Shaping a minibinder against nitrogen regulatory protein PII

A phenylalanine on a long loop marked one end of the site on the target, nitrogen regulatory protein PII. Beside it lay an open strand edge, a hydrophobic sheet face and, farther along, another loop leading into a helix.

Target sequence: MKFAALVAIVPEEQEAKAIDIAKQTGAGGVTILDARGIAAQEKRTFLGLTYEGSQSVLLFVLERKLSLQVMKALADELKLKEHAKGVVFTVPLEHLAGIDTGQIERFEERIKDDL

The starting binder, of 82 residues: DELIVSLSDGKRVRSKIKNVYAAMALAIYLAVIFKVDVSAIVKEDGKKYYITVTREKDDDGKEYFVLRIKDDDGNEFILYIN

Folding the sequences together gives this model.
């Protein structure tokens, strides 16, 4: 089984839309965490982005091909590149050394039931 | 050339990731899922980024995570994740 972790950090007001986009694209579950970003340097975007204020961190564990589809849908429909107001990335998990793939699979099954 | 994510339980996770956003995503994922502190150094386009995610507790005993990313120029970003 080829899994990827997909992590999205979006403004709080976009959380519901992000979840809807992911679900419509085929995601089965998500872990939602509240967050607040602070830039240590005033007036600087970090990595071309601004994370100040209330944010949501969305964690998905998805089949690898689906994770790419969800990542693209989120980036496009939330216009993340155009507005520099969030980030979404996937990390393939099958090529990681030192991680227990059984724990990944059990986590994916658990969060599938949360949607 | 490889990203090494050091976990507080002594494990080290290796990846061919060279993108700082992907490294941040991996660090958040590992810290949250395995409930450990993580640290990583990633080099992208000649610039080093230092990433940590630490597990902390508030006054009520509720767990949260703190993501910190610093670059070589002293720029820093902090994200508090509940």
């Amino acid at each position: 089984m080829k899994f990827a972790a997909l992590v999205a950090i979006v403004p709080e007001e976009q959380e519901a839309k992000a979840i809807d986009i992911a679900k419509q694209t085929g995601a089965g579950g998500v872990t939602i965490l509240d967050a607040r970003g602070i830039a240590a340097q005033e007036k600087r975007t970090f990595l071309g982005l601004t994370y100040e204020g209330s944010q949501s961190v969305l964690l998905f564990v998805l089949e690898r091909k689906l994770s790419l589809q969800v990542m693209k849908a989120l980036a496009d429909e939330l216009k993340l590149k155009e507005h520099a107001k969030g980030v979404v990335f996937t990390v393939p998990l099958e090529h990681l050394a030192g991680i227990d793939t059984g724990q990944i699979e059990r986590f994916e099954e658990r969060i599938k039931d949360d949607l | 050339d490889e990203l090494i994510v050091s976990l507080s339980d002594g494990k080290r996770v290796r990846s061919k990731i060279k993108n700082v956003y992907a490294a941040m995503a991996l660090a958040i994922y590992l810290a949250v899922i395995f409930k450990v502190d993580v640290s990583a150094i990633v080099k992208e386009d000649g610039k080093k980024y230092y990433i940590t995610v630490t597990r902390e507790k508030d006054d009520d005993g509720k767990e949260y995570f703190v993501l910190r990313i610093k670059d070589d120029d002293g720029n820093e970003f902090i994200l508090y994740i509940n």

All structures and outcomes here came from computation, and none was measured. At the start, the binder's first helix lay across the target's sheet, while its last strand paired with the target's Asp34, Arg36 and Ile38 and reached the target's loop phenylalanine, Phe46. Each round mutated the parent, the best binder so far, which was replaced only when a variant improved on it.

In the first round, valine in place of Asn19 and leucine in place of Asn82 seemed to diminish predicted affinity greatly. Asn19, in a loop, had only grazed the target's Phe89, while the terminal Asn82 had paired with the backbone of the target's Asp34. No reliable complex emerged, leaving the cause unknown.

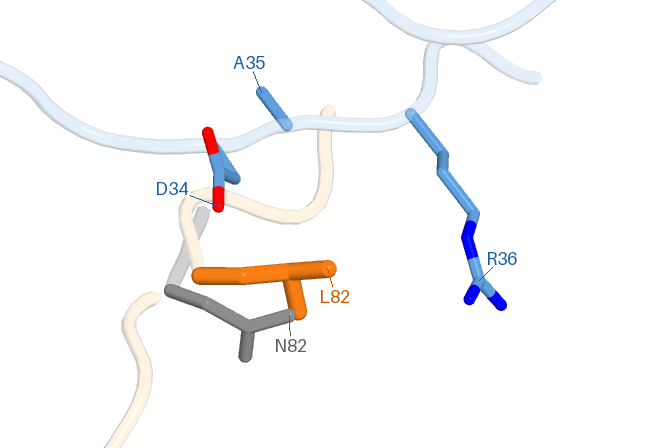
Leucine in place of Asn82 near the target's Asp34 and Arg36, with the old side chain gray, the new one orange and target residues blue. The close-ups each come from a single predicted structure, whose polar contacts are dashed; some don't hold up in repeat predictions, and the text doesn't count them.

When methionine was introduced in place of Ile81, the predicted verdict was improvement, and this variant became the parent. Both side chains lay against the target's Leu33 and Val57, but the binder's Ala22 and Ala25 now reached the target's Val91. A flexible, unbranched residue on the last strand may have let the helix settle differently.

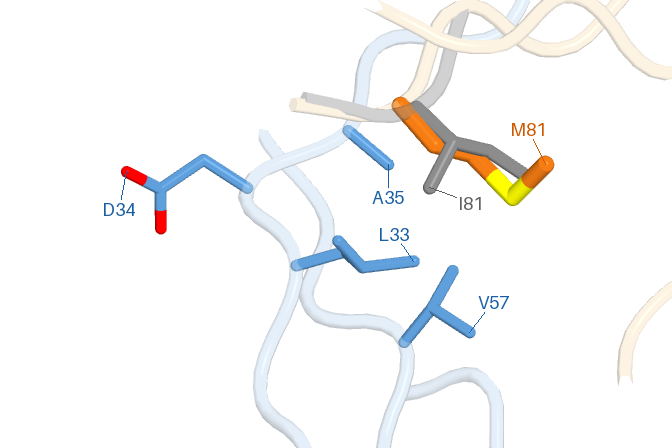
Methionine in place of Ile81, beside the target's Leu33 and Val57.

For modelled binding, glutamate in place of Tyr80 with serine in place of Asn82 was about neutral. Both preserved the strand pairing, and Glu80 added a salt bridge to the target's Arg36. The binder's Arg14, however, lost its backbone hydrogen bond to the target's Ala97, possibly offsetting that gain.

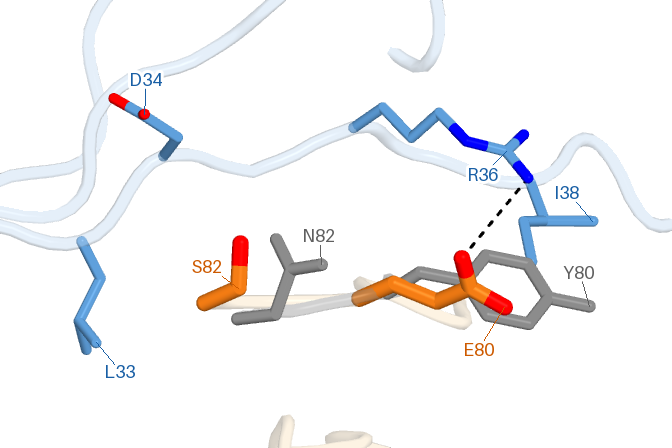
Glutamate in place of Tyr80 and serine in place of Asn82, along the target's Asp34, Arg36 and Ile38.

Given valine in place of Ile17 and methionine in place of Leu79, the binder was expected to bind worse. The shorter loop residue let go of the target's Pro92, while Met79 exchanged the target's Arg36 for Ile9. The binder's Arg14 and Tyr21 also lost hydrogen bonds, and either mutation could have been responsible.

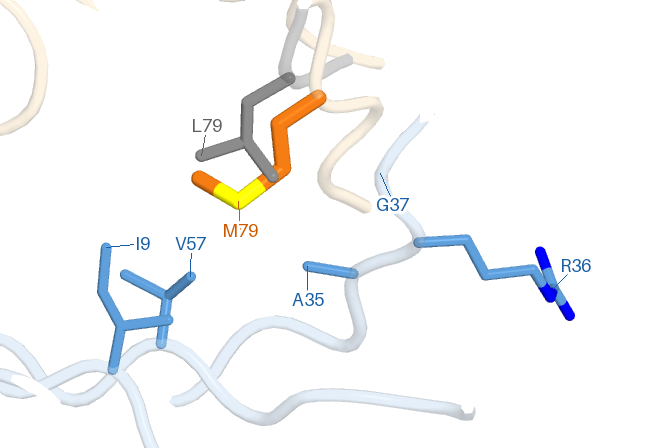
Methionine in place of Leu79, near the target's Ile9, Ala35 and Arg36.

Phenylalanine in place of Leu26 with aspartate in place of Tyr29 appeared to weaken predicted affinity sharply. On the helix, Phe26 retained leucine's partners, but Asp29 lost the target's Val61 and Leu93. Burying a carboxylate against this hydrophobic surface was probably costly, although the bulkier Phe26 may have contributed.

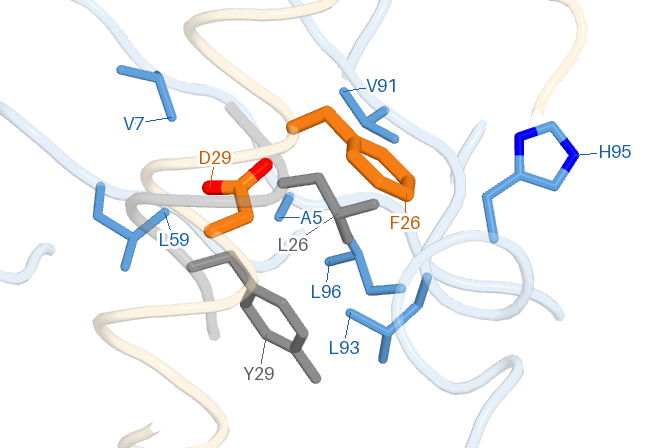
Aspartate in place of Tyr29 and phenylalanine in place of Leu26, facing the target's Ala5, Val91 and Leu96.

With leucine in place of Tyr29 and asparagine in place of Phe34, the computed verdict was improvement, and both were carried forward. Leu29 met the target's Ala5, Leu59 and Leu93, an aliphatic patch suited to a nonpolar side chain. Asn34 traded packing against the target's Ile99 and Gln103 for a hydrogen bond to that glutamine. The two contributions could not be separated.

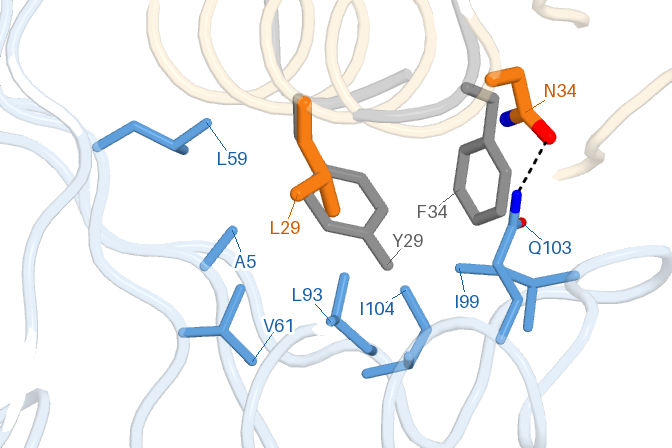
Leucine in place of Tyr29 and asparagine in place of Phe34, with the target's Leu59, Leu93 and Gln103.

As far as predicted binding went, isoleucine in place of Leu30 with valine in place of Ile69 was highly detrimental. Helix position 30 lost the target's Ile99, and strand position 69 kept the target's Phe46 but lost Leu47. Even conservative changes of shape apparently loosened the packing at both ends of the site.

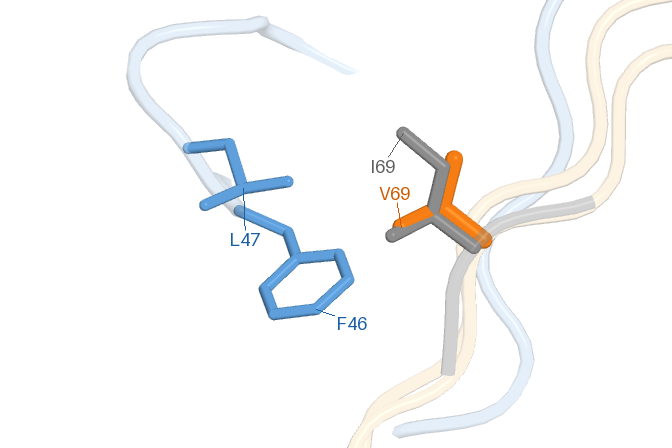
Valine in place of Ile69, beside the target's Phe46 and Leu47.

A binder given leucine in place of Ser15 and threonine in place of Lys48 was predicted to bind far worse. Ser15 had skimmed the target's Leu96, whereas Leu15 reached its Ile99; position 48 had no lasting contact in either form. The binder's Tyr21 and Leu29 lost some packing, but the contacts did not explain so large a decline.

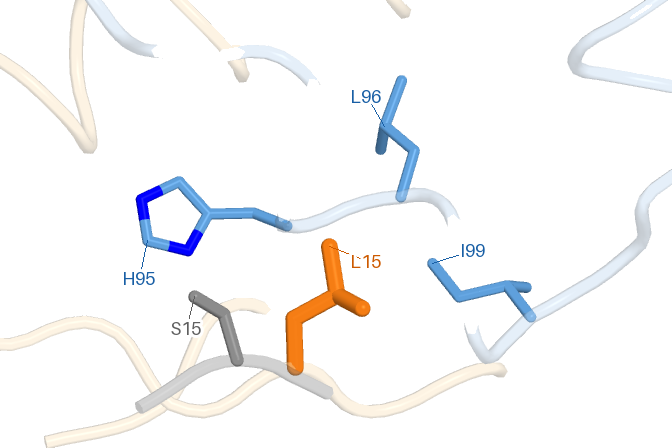
Leucine in place of Ser15 near the target's Leu96 and Ile99, with the old binder laid onto the new pose.

Leucine in place of Phe77 with methionine in place of Tyr80 seemed to leave modelled affinity intact. Leu77 gave up the target's Gly37 but still met Phe46, Leu49 and Tyr51, suggesting that this cluster did not require a ring at position 77. Met80 preserved tyrosine's backbone pairing and its contact with the target's Ile38.

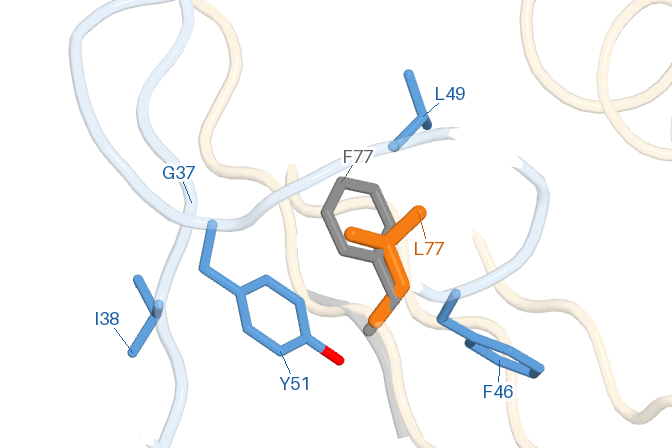
Leucine in place of Phe77, among the target's Phe46, Leu49 and Tyr51.

When tyrosine was introduced in place of Val13, the prediction was severe impairment. Valine, on the second strand, had rested against the target's Leu96 and Ile99, whereas tyrosine touched Gly98 and Ile99. The ring was probably too large for the space beside the target's Leu96.

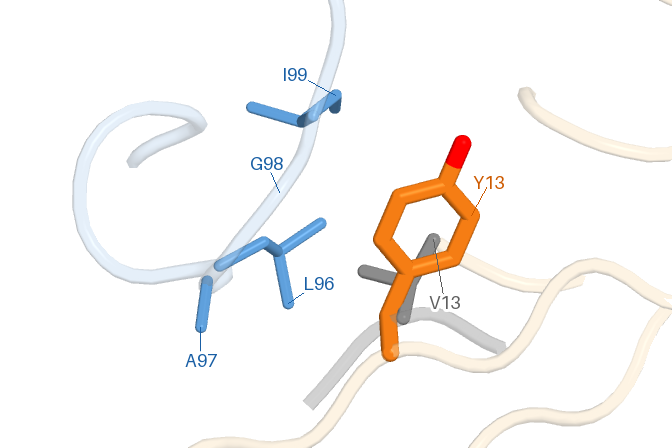
Tyrosine in place of Val13, by the target's Leu96, Gly98 and Ile99.

In terms of computed binding, methionine in place of Arg14 with serine in place of Ile33 was detrimental. Met14 kept the backbone bond to the target's Ala97. Near the end of the helix, Ser33 still touched the target's Phe107 and gained a backbone hydrogen bond to its Arg110, but lost its Gln103. A small polar residue may have covered the target's helix less well, though removing arginine's charge could also have mattered.

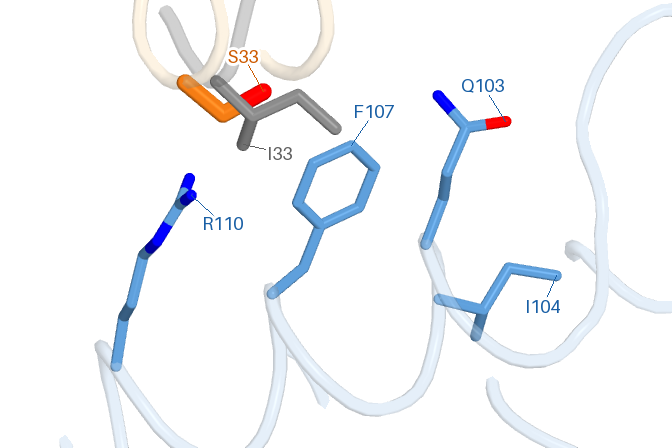
Serine in place of Ile33, near the target's Gln103, Phe107 and Arg110.

Given serine in place of Gly74, the binder was expected to bind much as before. Glycine, at the start of the last strand, had only brushed the target's Gln41, and serine made no persistent contact, as befitted a peripheral position.

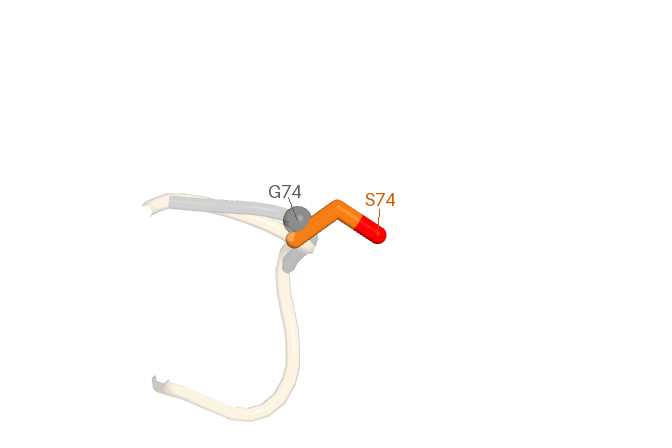
Serine in place of Gly74, with no target residue close enough to be drawn.

Tryptophan in place of Leu79 with tyrosine in place of Met81 seemed to reduce predicted affinity drastically. Leu79 had nestled among the target's Ile9, Ala35, Arg36 and Gln55, and Met81 against its Leu33 and Val57. The variant could not be placed reliably on the target, perhaps because the large rings crowded the paired strands apart.

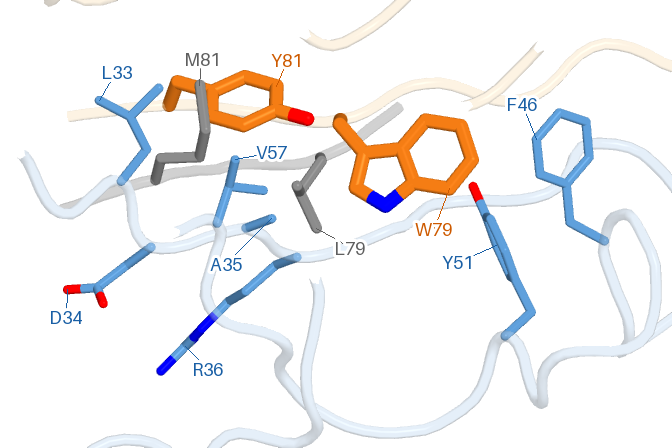
Tryptophan in place of Leu79 and tyrosine in place of Met81, with the target's Leu33, Ala35 and Val57.

With tryptophan in place of Val13 and methionine in place of Asp71, the modelled verdict was severe impairment. Position 71 touched the target's Phe46 in either form. Trp13 gained a hydrogen bond to the target's Ala97 but lost its Leu96, and the binder's Arg14 lost its backbone pairing. The resemblance to the tyrosine variant pointed to bulk at position 13 as the likelier cause.

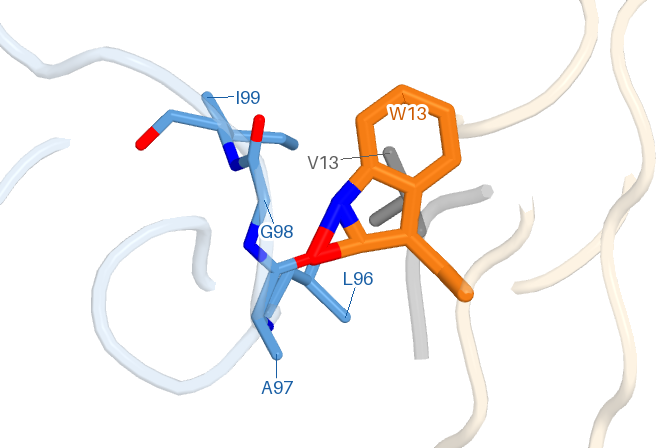
Tryptophan in place of Val13, by the target's Leu96, Ala97 and Ile99.

For predicted binding, phenylalanine in place of Ile17 with leucine in place of Ile33 was roughly neutral. Phe17 lay against the target's Val91 and Pro92, where isoleucine had made only glancing contact. Leu33 kept the packing against the target's Gln103 and Phe107 but lost a backbone hydrogen bond, so small gains and losses may have cancelled.

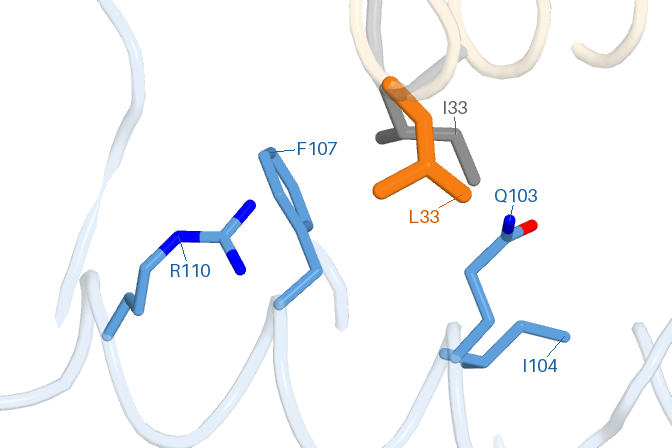
Leucine in place of Ile33, beside the target's Gln103 and Phe107.

A binder given leucine in place of Phe77 and glutamate in place of Tyr80 was predicted to bind better, and became the parent. Leu77 again held the target's Phe46, Leu49 and Tyr51, while Glu80 added a salt bridge to the target's Arg36 on top of the backbone pairing. The earlier neutral variant with Leu77 differed only in having methionine at position 80, so glutamate made the difference in this background, probably through its charge.

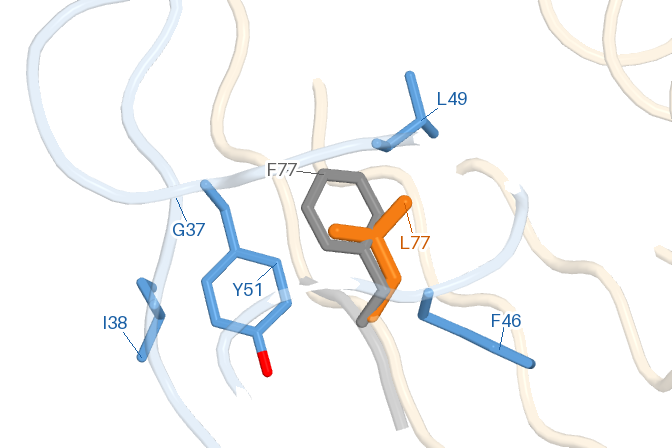
Leucine in place of Phe77, near the target's Ile38, Phe46, Leu49 and Tyr51.

Phenylalanine in place of Ala22 with valine in place of Leu29 appeared to lower computed affinity steeply. Phe22 found no partner beyond the target's Val91, which alanine already touched, and Val29 kept the target's Ala5 but lost its Leu59 and Leu93. Valine, shorter and less suited to a helix, probably underfilled the patch, although the ring at position 22 may also have interfered.

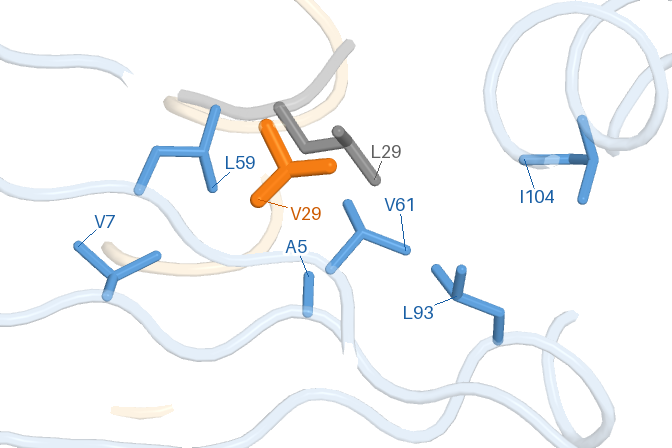
Valine in place of Leu29, facing the target's Ala5, Leu59 and Leu93.

When valine in place of Ile17 and serine in place of Asn82 were introduced, the predicted verdict was little change. Val17 touched the target's Pro92 where isoleucine had grazed its Val91, and Ser82 preserved the backbone bond to the target's Asp34. This tolerance hinted that Met79 had caused the earlier decline seen with Val17, though the parents differed.

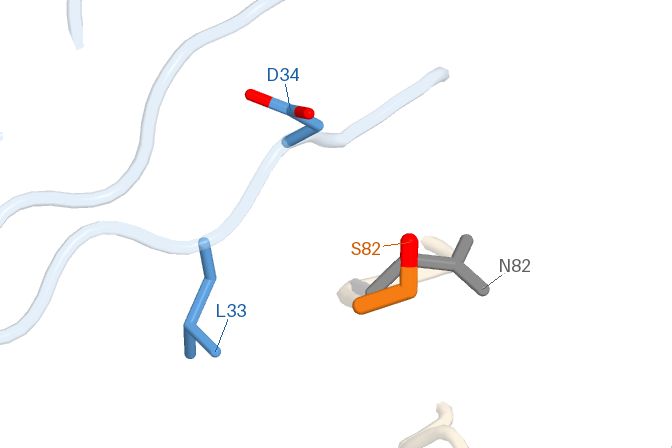
Serine in place of Asn82, beside the target's Leu33 and Asp34.

The best design overall carried Leu29, Asn34, Leu77, Glu80 and Met81. It was predicted to bind far better than the starting binder, with a confidently modelled interface.

Final sequence: DELIVSLSDGKRVRSKIKNVYAAMALAILLAVINKVDVSAIVKEDGKKYYITVTREKDDDGKEYFVLRIKDDDGNELILEMN

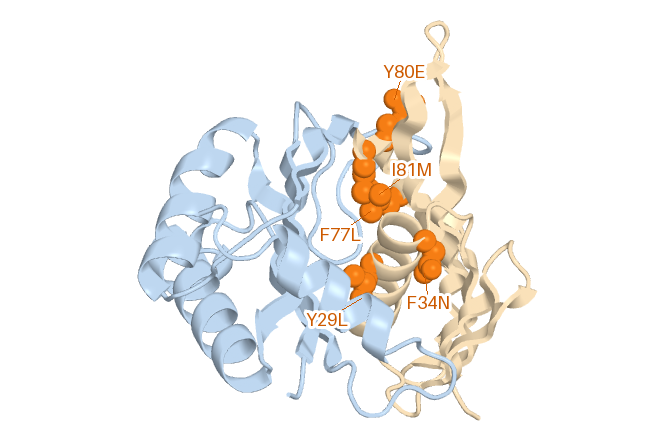
The whole final complex, with the target pale blue, the binder pale orange and the side chains that differ from the start as orange spheres.

Taken together, the predictions favored a binder strand paired with the backbone of the target's Asp34, Arg36 and Ile38. Its preferred side chains were leucine at 77 against the target's Phe46 loop, leucine at 79 and methionine at 81 against the sheet, and glutamate at 80 opposite the target's Arg36. On the binder's helix they favored alanines at 22 and 25, leucine at 29 for the aliphatic patch, a hydrophobic residue at 33 and asparagine at 34 beside the target's Gln103. The binder's Tyr21 and Ile69 held one end of the site, and the compact Val13 and the backbone of Arg14 held the other. The predictions disfavored aromatic bulk at 13 and, on the less certain evidence of paired mutations, large rings at 79 and 81, a charged or shortened residue at 29, and reduced packing at 30 and 69.